User: The target is a cupin domain-containing protein from a Candidatus Rokubacteria bacterium, possibly just one domain of it.

Target sequence: MRIRVKDHVKLQADRMARIALATTERAQLDLYCVAPGQAQRPHTHGNQDKIYYVLEGQGRFTVGAETQTLEAGDATVARAGVEHGLLNEGAAPLLVLVVVTPPPPHA

Starting nanobody: QVQLQESGGGLVQPGGSLRLSCAASGSIFIIHIMGWYRQAPGKQRELVAAINIGEETSYADSVKGRFTISRDNAKNTVYLQMNSLKPEDTAVYYCTAFDLRKFALYWGQGTQVTVSS

This is the structural model for those sequences.
Amino acid sequence: MRIRVKDHVKLQADRMARIALATTERAQLDLYCVAPGQAQRPHTHGNQDKIYYVLEGQGRFTVGAETQTLEAGDATVARAGVEHGLLNEGAAPLLVLVVVTPPPPHA
Amino acid sequence: QVQLQESGGGLVQPGGSLRLSCAASGSIFIIHIMGWYRQAPGKQRELVAAINIGEETSYADSVKGRFTISRDNAKNTVYLQMNSLKPEDTAVYYCTAFDLRKFALYWGQGTQVTVSS
């Protein structure tokens, strides 16, 4: 099954948009759509790795002790237990493909 | 390039209403999302409301139930009806238009809204 990621792009006013594109027993694929000024506050997951891949735009990513500006084509990994977050300080939306493994607890 | 022109700002008493308008002009392909940001003194710019081409809307929690965004796709114009205005709504309001195909977000110059007795 093909997923056309850009068909799912949306912006939300109350918080950055997080869109579940696919979920398996072992992983969840998300799209983050981060409007200018929006953030994912630094946090940890004790049992999940999180992989960020920037599709478009740029953002300031914090992973553990590192804070780096990532742009389209860049990736970073937050292993289980490592604090991580992101902030869009730019004037354009930031689109990030995100894989979490294992998937988050069901709602 | 796309130019955005806001209108409708001003001074209003608490409880009052204003209607903001913003027209997009210039080299326009497809405007996927139009929206309104605001920036209050001493605060960061925040997205207040957004509307996509299919007219799905999103609102900041602080304005839900009081503000209504709408768009006229034929005119490439977005509106923000602001009711039950509070002093906390005082800010410069910026119109935005997002062209997903060009991956470009355009900004208006802003219009002042002041809610004061």

What is the site like?

Advisor: It is mostly loops: target Val9 to Asp14, Ala35 and Pro36, and Ala91 to Pro93. Helical Lys6 and strand residues Gln38, Glu56 and Leu95 complete it. Numbering is sequential along each chain, not by an antibody scheme. All structures here are predicted, and the binding outcomes are computed from their interfaces rather than measured.

User: Call the best binder so far the parent sequence. How does its mutant p.Ser58Arg + p.Phe98Arg compare?

Advisor: The starting nanobody has no reliable placement on the target, so the contacts of its residues, including Ser58 in CDR2 and Phe98 in CDR3, are unknown. This mutant is a poorer predicted binder, and its own placement is also uncertain.

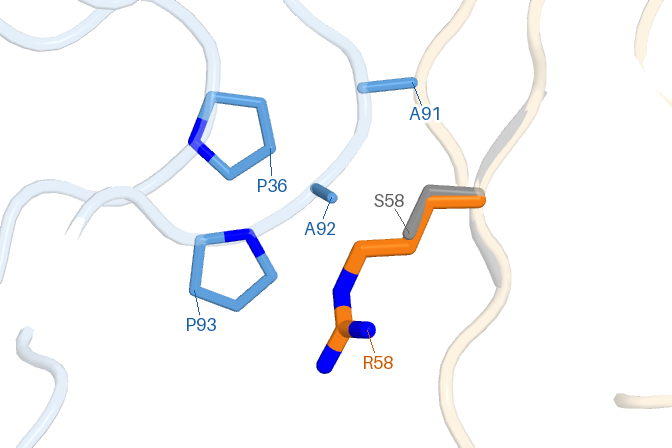
Binder p.Ser58Arg near target Pro36 and Ala91 to Pro93, with the old side chain gray, the new orange and target residues blue. Dashes in these pictures mark polar contacts in a single prediction; a bond that most other predictions lack is treated as absent in the text.

User: What about p.Ala50Arg + p.Phe103Tyr, in CDR2 and CDR3?

Advisor: Predicted binding is reduced. Both side chains become larger and more polar, but no dependable contacts explain the result.

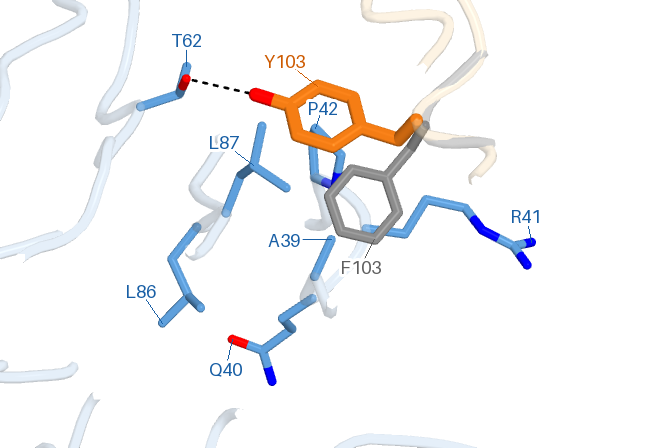
Binder p.Phe103Tyr near target Ala39 to Pro42.

User: And p.Ser58Arg + p.Leu100Phe?

Advisor: Leu100, in CDR3, has no known partner either. The mutant is a poorer predicted binder, with the added charge and the aromatic ring impossible to judge separately.

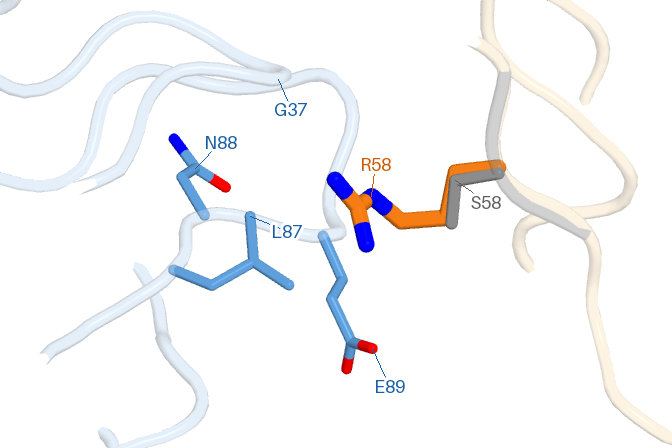
Binder p.Ser58Arg beside target Gly37 and Leu87 to Glu89.

User: What does p.Ser58Leu + p.Phe103Lys do?

Advisor: It reduces predicted binding. CDR2 gains a hydrophobic group and CDR3 trades a ring for a charge, but where either lands is unclear.

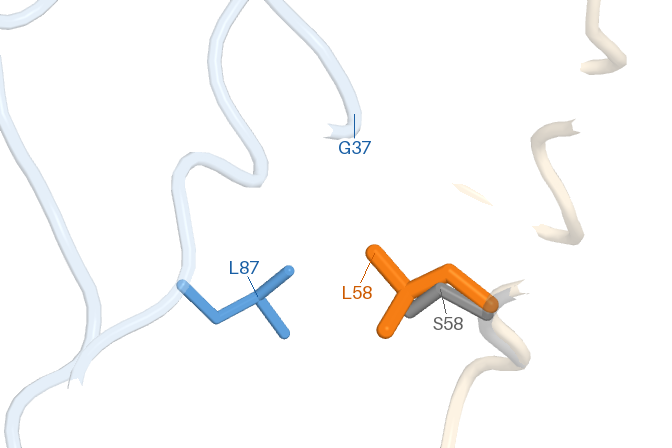
Binder p.Ser58Leu with target Gly37 and Leu87.

User: How does p.Ser58Lys fare alone?

Advisor: It is a poorer predicted binder. A long, positive side chain may be unwelcome here, though no trustworthy structure shows why.

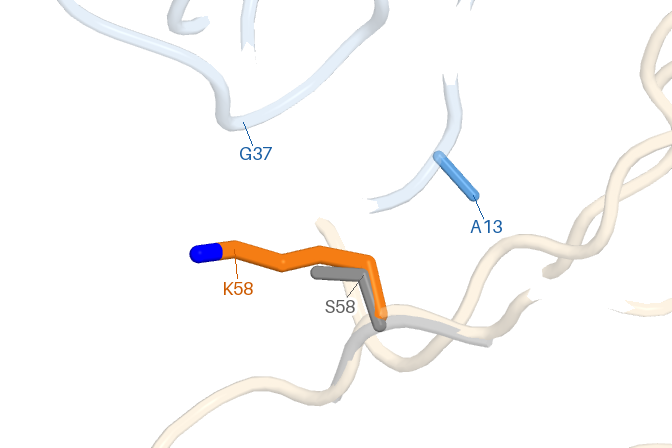
Binder p.Ser58Lys near target Ala13 and Gly37.

User: And with its CDR2 neighbor, as p.Ser58Lys + p.Tyr59Phe?

Advisor: Predicted binding is again reduced. Removing the tyrosine hydroxyl does not make up for the lysine.

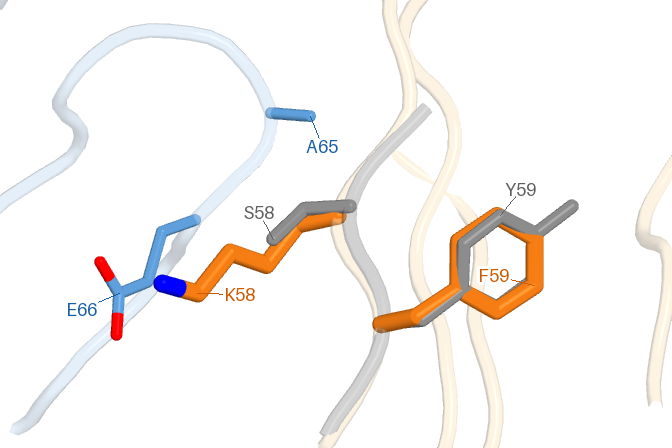
Binder p.Ser58Lys + p.Tyr59Phe beside target Ala65 and Glu66.

User: What happens with p.Ile33Lys + p.Ala50Thr, in CDR1 and CDR2?

Advisor: The result is a poorer predicted binder. Nonpolar side chains give way to charged and polar ones, in a complex too uncertain to interpret.

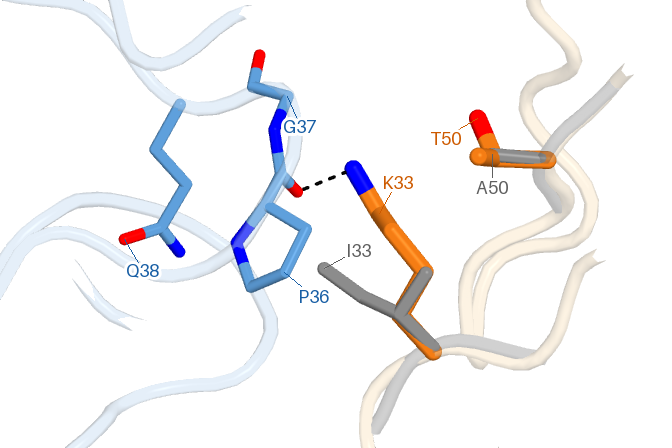
Binder p.Ile33Lys + p.Ala50Thr near target Pro36 to Gln38.

User: What about p.Leu100Tyr?

Advisor: Predicted binding is essentially unchanged. The larger ring brings no settled binding mode, and the replacement is not kept.

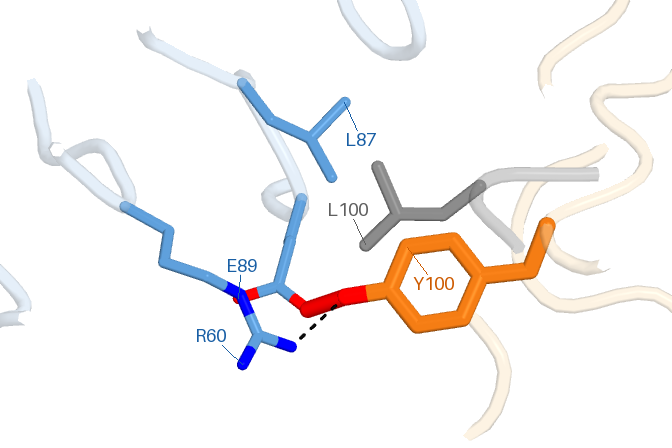
Binder p.Leu100Tyr with target Arg60, Leu87 and Glu89.

User: And p.Ser58Thr + p.Phe103Asn?

Advisor: This pair reduces predicted binding. Either threonine's extra methyl or the exchange of a ring for an amide could be responsible.

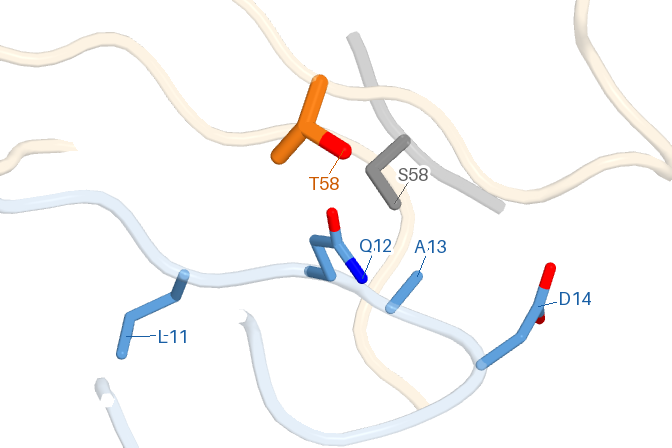
Binder p.Ser58Thr beside target Leu11 to Asp14.

User: How does p.Ser58Gln + p.Leu100Trp compare?

Advisor: It is a poorer predicted binder than the parent sequence. Both positions gain bulk without finding reliable partners.

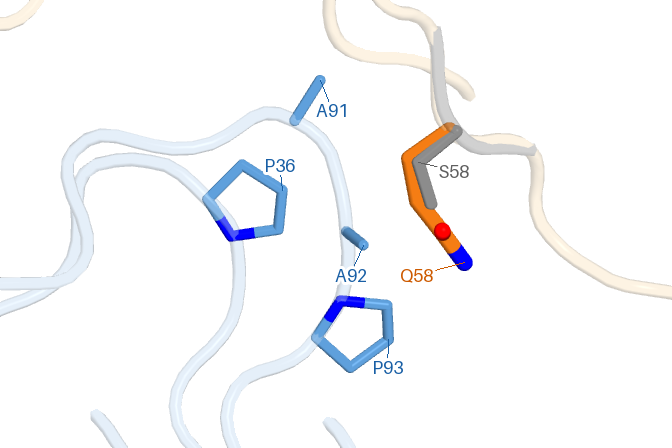
Binder p.Ser58Gln near target Pro36 and Ala91 to Pro93.

User: What if earlier replacements are recombined as p.Ser58Arg + p.Phe103Tyr?

Advisor: Predicted binding is reduced, as in their previous pairings. Neither appears alone, so the cause stays open.

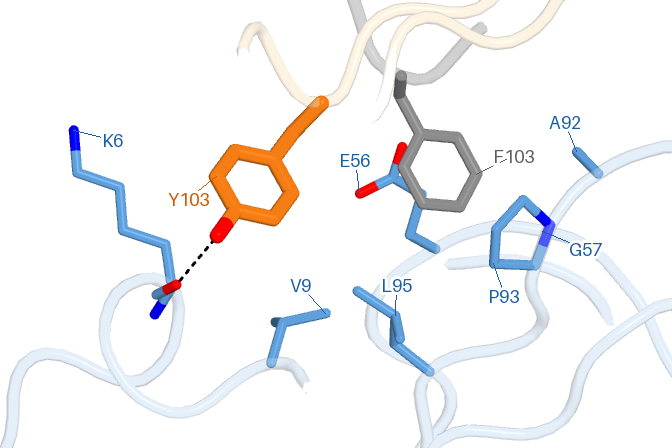
Binder p.Phe103Tyr with target Lys6, Glu56, Pro93 and Leu95.

User: And p.Ala50Leu + p.Ser58Lys?

Advisor: That makes a poorer predicted binder. Lysine alone does too, so little can be inferred about the leucine.

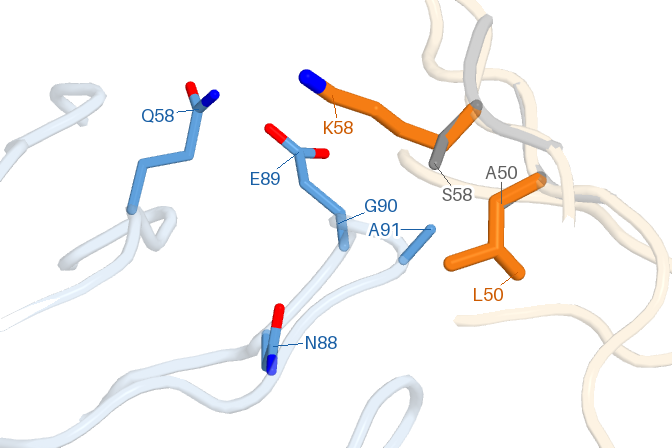
Binder p.Ala50Leu + p.Ser58Lys near target Gln58 and Asn88 to Ala91.

User: What does p.Ser58Met + p.Leu100Val give?

Advisor: Reduced predicted binding, with no credible contacts to account for it. The starting nanobody remains the parent sequence.

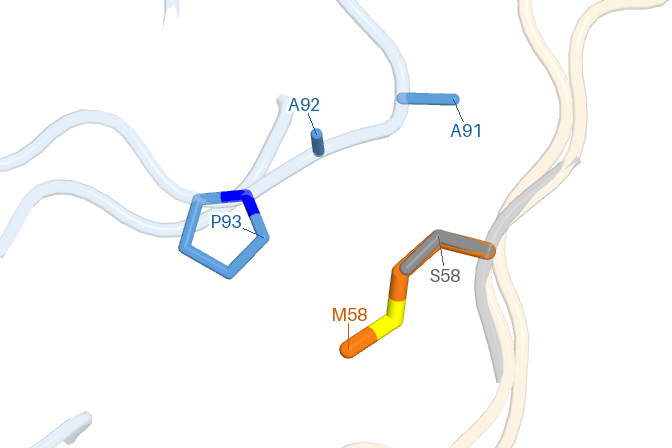
Binder p.Ser58Met beside target Ala91 to Pro93.

User: What about p.Ser58Asp?

Advisor: Ser58 has no assignable contacts. Predicted binding is improved, and this mutant becomes the parent sequence. The nanobody now has a well-defined position, with its Asp58 resting against target Gln12 and hydrogen bonding to the backbone of target Ala13. A short carboxylate is a good acceptor for a backbone NH, which may help locate CDR2 on this loop.

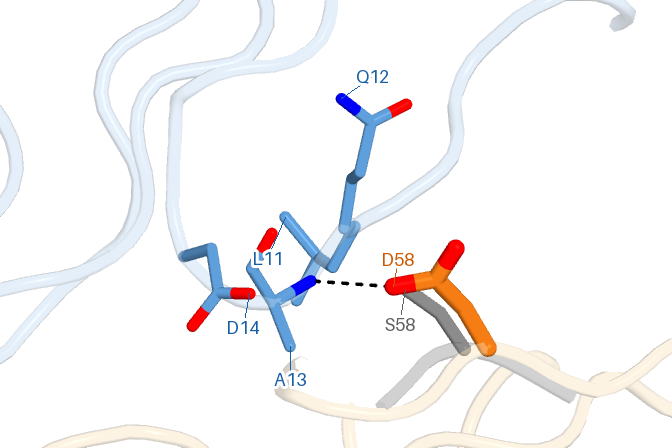
Binder p.Ser58Asp beside target Leu11 to Asp14.

User: How does p.Ile33Lys + p.Leu100Ala fare on that background?

Advisor: Binder Ile33 lies against target Lys10 and Leu11, and binder Leu100 against target Lys6 and Val9. Predicted binding is greatly reduced, and the nanobody can no longer be placed reliably. Lysine probably puts an unfavorable charge near target Lys10, while alanine removes nonpolar surface. Their shares cannot be separated, and neither is kept.

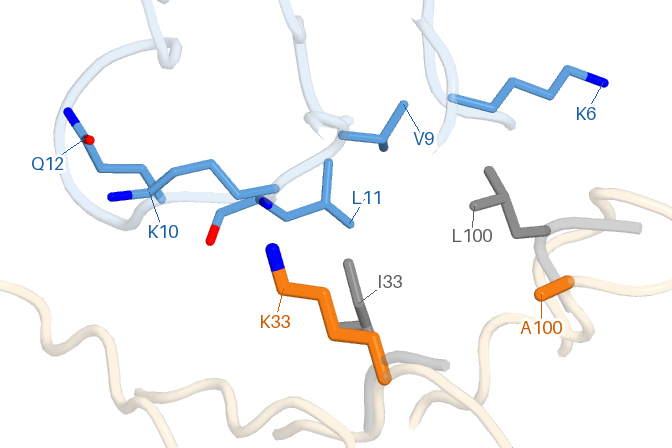
Binder p.Ile33Lys + p.Leu100Ala with target Lys6 and Val9 to Gln12.

User: And p.Asp58Val + p.Leu105Trp?

Advisor: Binder Asp58 contacts target Gln12 and Ala13, while Leu105 in CDR3 meets target Pro36 and Pro93. Predicted binding is about the same, so the parent sequence stays.

Val58 still touches target Gln12 but lacks the hydrogen bond, and Trp105 sits on target Leu11 and Pro93. The nanobody shifts: its Ile33 and Phe98 leave target Leu11 and Pro93, respectively, for Val9, its Tyr37 reaches target Leu11, and its Asp61 loses a backbone hydrogen bond to target Asp14. New packing may offset the lost bonds, suggesting aspartate is not indispensable.

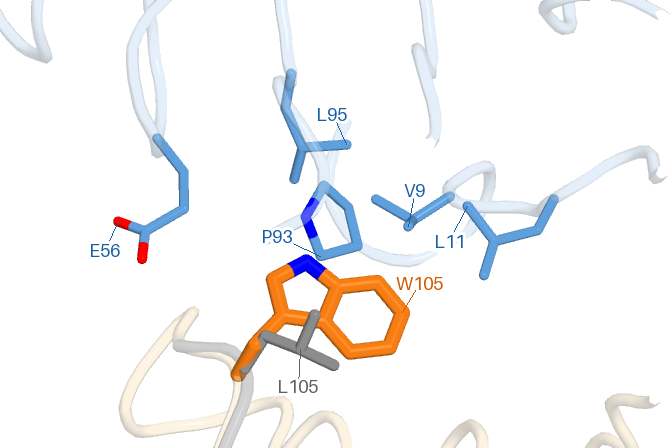
Binder p.Leu105Trp near target Val9, Leu11, Pro93 and Leu95.

User: What does p.Ile28Thr do?

Advisor: Ile28, in CDR1, makes no lasting contact with the target. Predicted binding is practically unchanged, and the replacement is not carried forward. Threonine also stays clear, which likely explains the tolerance. Elsewhere, binder Phe98 gains target Leu11 and binder Trp107 gains target Ala91. Binder Phe103 leaves target Gly57 and Pro93, taking over from binder Leu100 at target Lys6.

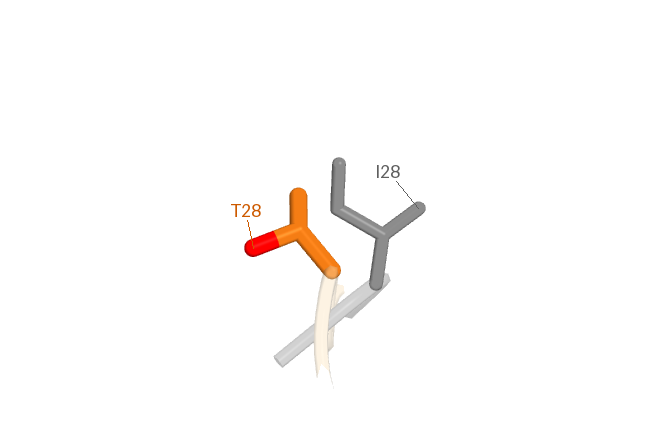
Binder p.Ile28Thr, with no target residue near enough to draw.

User: What about p.Ile53Pro + p.Phe98Trp?

Advisor: Ile53, in CDR2, has no consistent partner, and binder Phe98 leans on target Pro93. The mutant is a better predicted binder, and both replacements enter the parent sequence.

Trp98 spans target Val9, Leu11, Pro93 and Leu95, whereas Pro53 only grazes Val9. The larger indole plausibly covers this hydrophobic patch more fully, though proline could contribute by stiffening CDR2, and neither is tested alone. Binder Ile33 also gains target Val9, binder Asn52 meets target Lys10, and binder Tyr37 hydrogen bonds to the backbone of target Pro36. Binder Leu100 loses its packing against target Lys6.

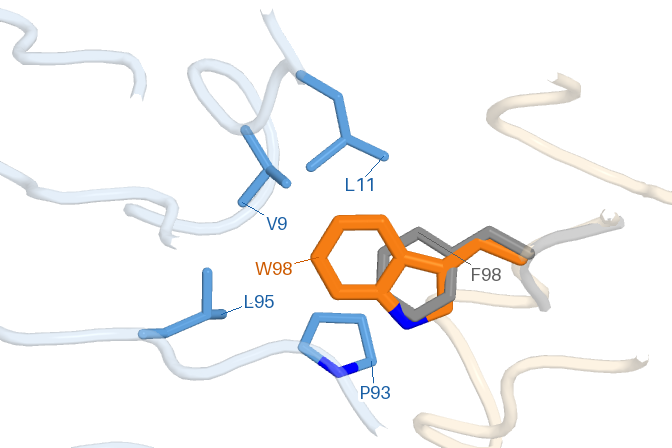
Binder p.Phe98Trp with target Val9, Leu11, Pro93 and Leu95.

User: And p.Phe103Ser + p.Leu105Phe?

Advisor: Binder Phe103 lies against target Glu56, Pro93 and Leu95, and binder Leu105 against target Pro36 and Pro93. Predicted binding is greatly improved, and both replacements are kept.

Ser103 hydrogen bonds to target Lys6 and Glu56, nestling against the latter. Phe105 retains both target prolines and adds Ala92. A small hydroxyl probably suits the charged pair better than a phenyl ring, while prolines offer good surfaces for an aromatic face. The gain belongs to the replacements jointly, and comes despite the binder's own Glu56 losing a salt bridge to target Lys10.

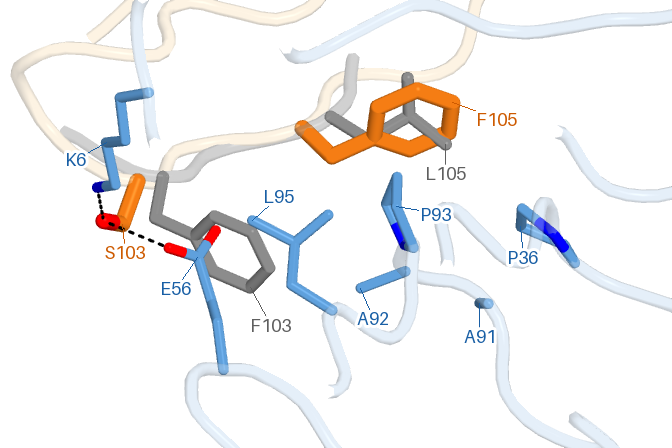
Binder p.Phe103Ser + p.Leu105Phe near target Lys6, Pro36, Glu56, Ala92 and Pro93.

User: Which design is best overall?

Advisor: The one carrying p.Ile53Pro + p.Ser58Asp + p.Phe98Trp + p.Phe103Ser + p.Leu105Phe. It is a far better predicted binder than the start, with a confidently modelled interface.

Its sequence: QVQLQESGGGLVQPGGSLRLSCAASGSIFIIHIMGWYRQAPGKQRELVAAINPGEETDYADSVKGRFTISRDNAKNTVYLQMNSLKPEDTAVYYCTAWDLRKSAFYWGQGTQVTVSS

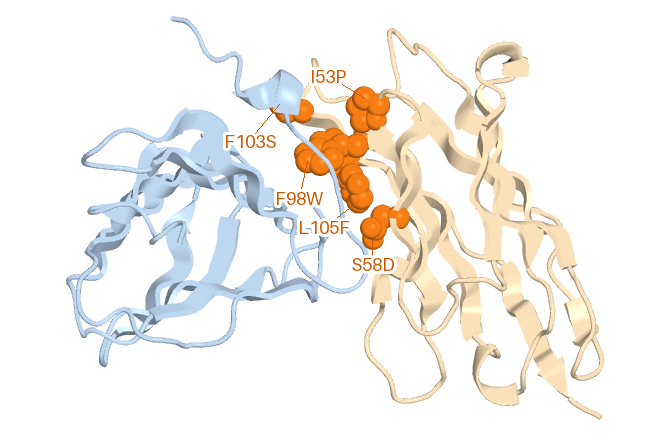
The whole complex, with the target pale blue, the binder pale orange and side chains that differ from the start as orange spheres.

User: What does this target want from a binder?

Advisor: The predictions favor a hydrophobic center. Binder Trp98 covers target Val9, Leu11, Pro93 and Leu95, supported by nonpolar Ile33, Ala50 and Leu100. The binder's aromatic Phe105, Tyr37 and Trp107 gather around target Pro36, and its framework Leu47 rests on target Ala13.

Around that center, they favor short hydrogen-bonding side chains: binder Asp58 and Asn52 for the target backbone at Ala13 and Leu11, and binder Ser103 for target Lys6 and Glu56.

They disfavor lysine at binder position 58, and possibly arginine, which appears only in pairs. They also argue against combining a positive charge at binder position 33 with a trimmed side chain at 100, where nonpolar packing seems to be preferred.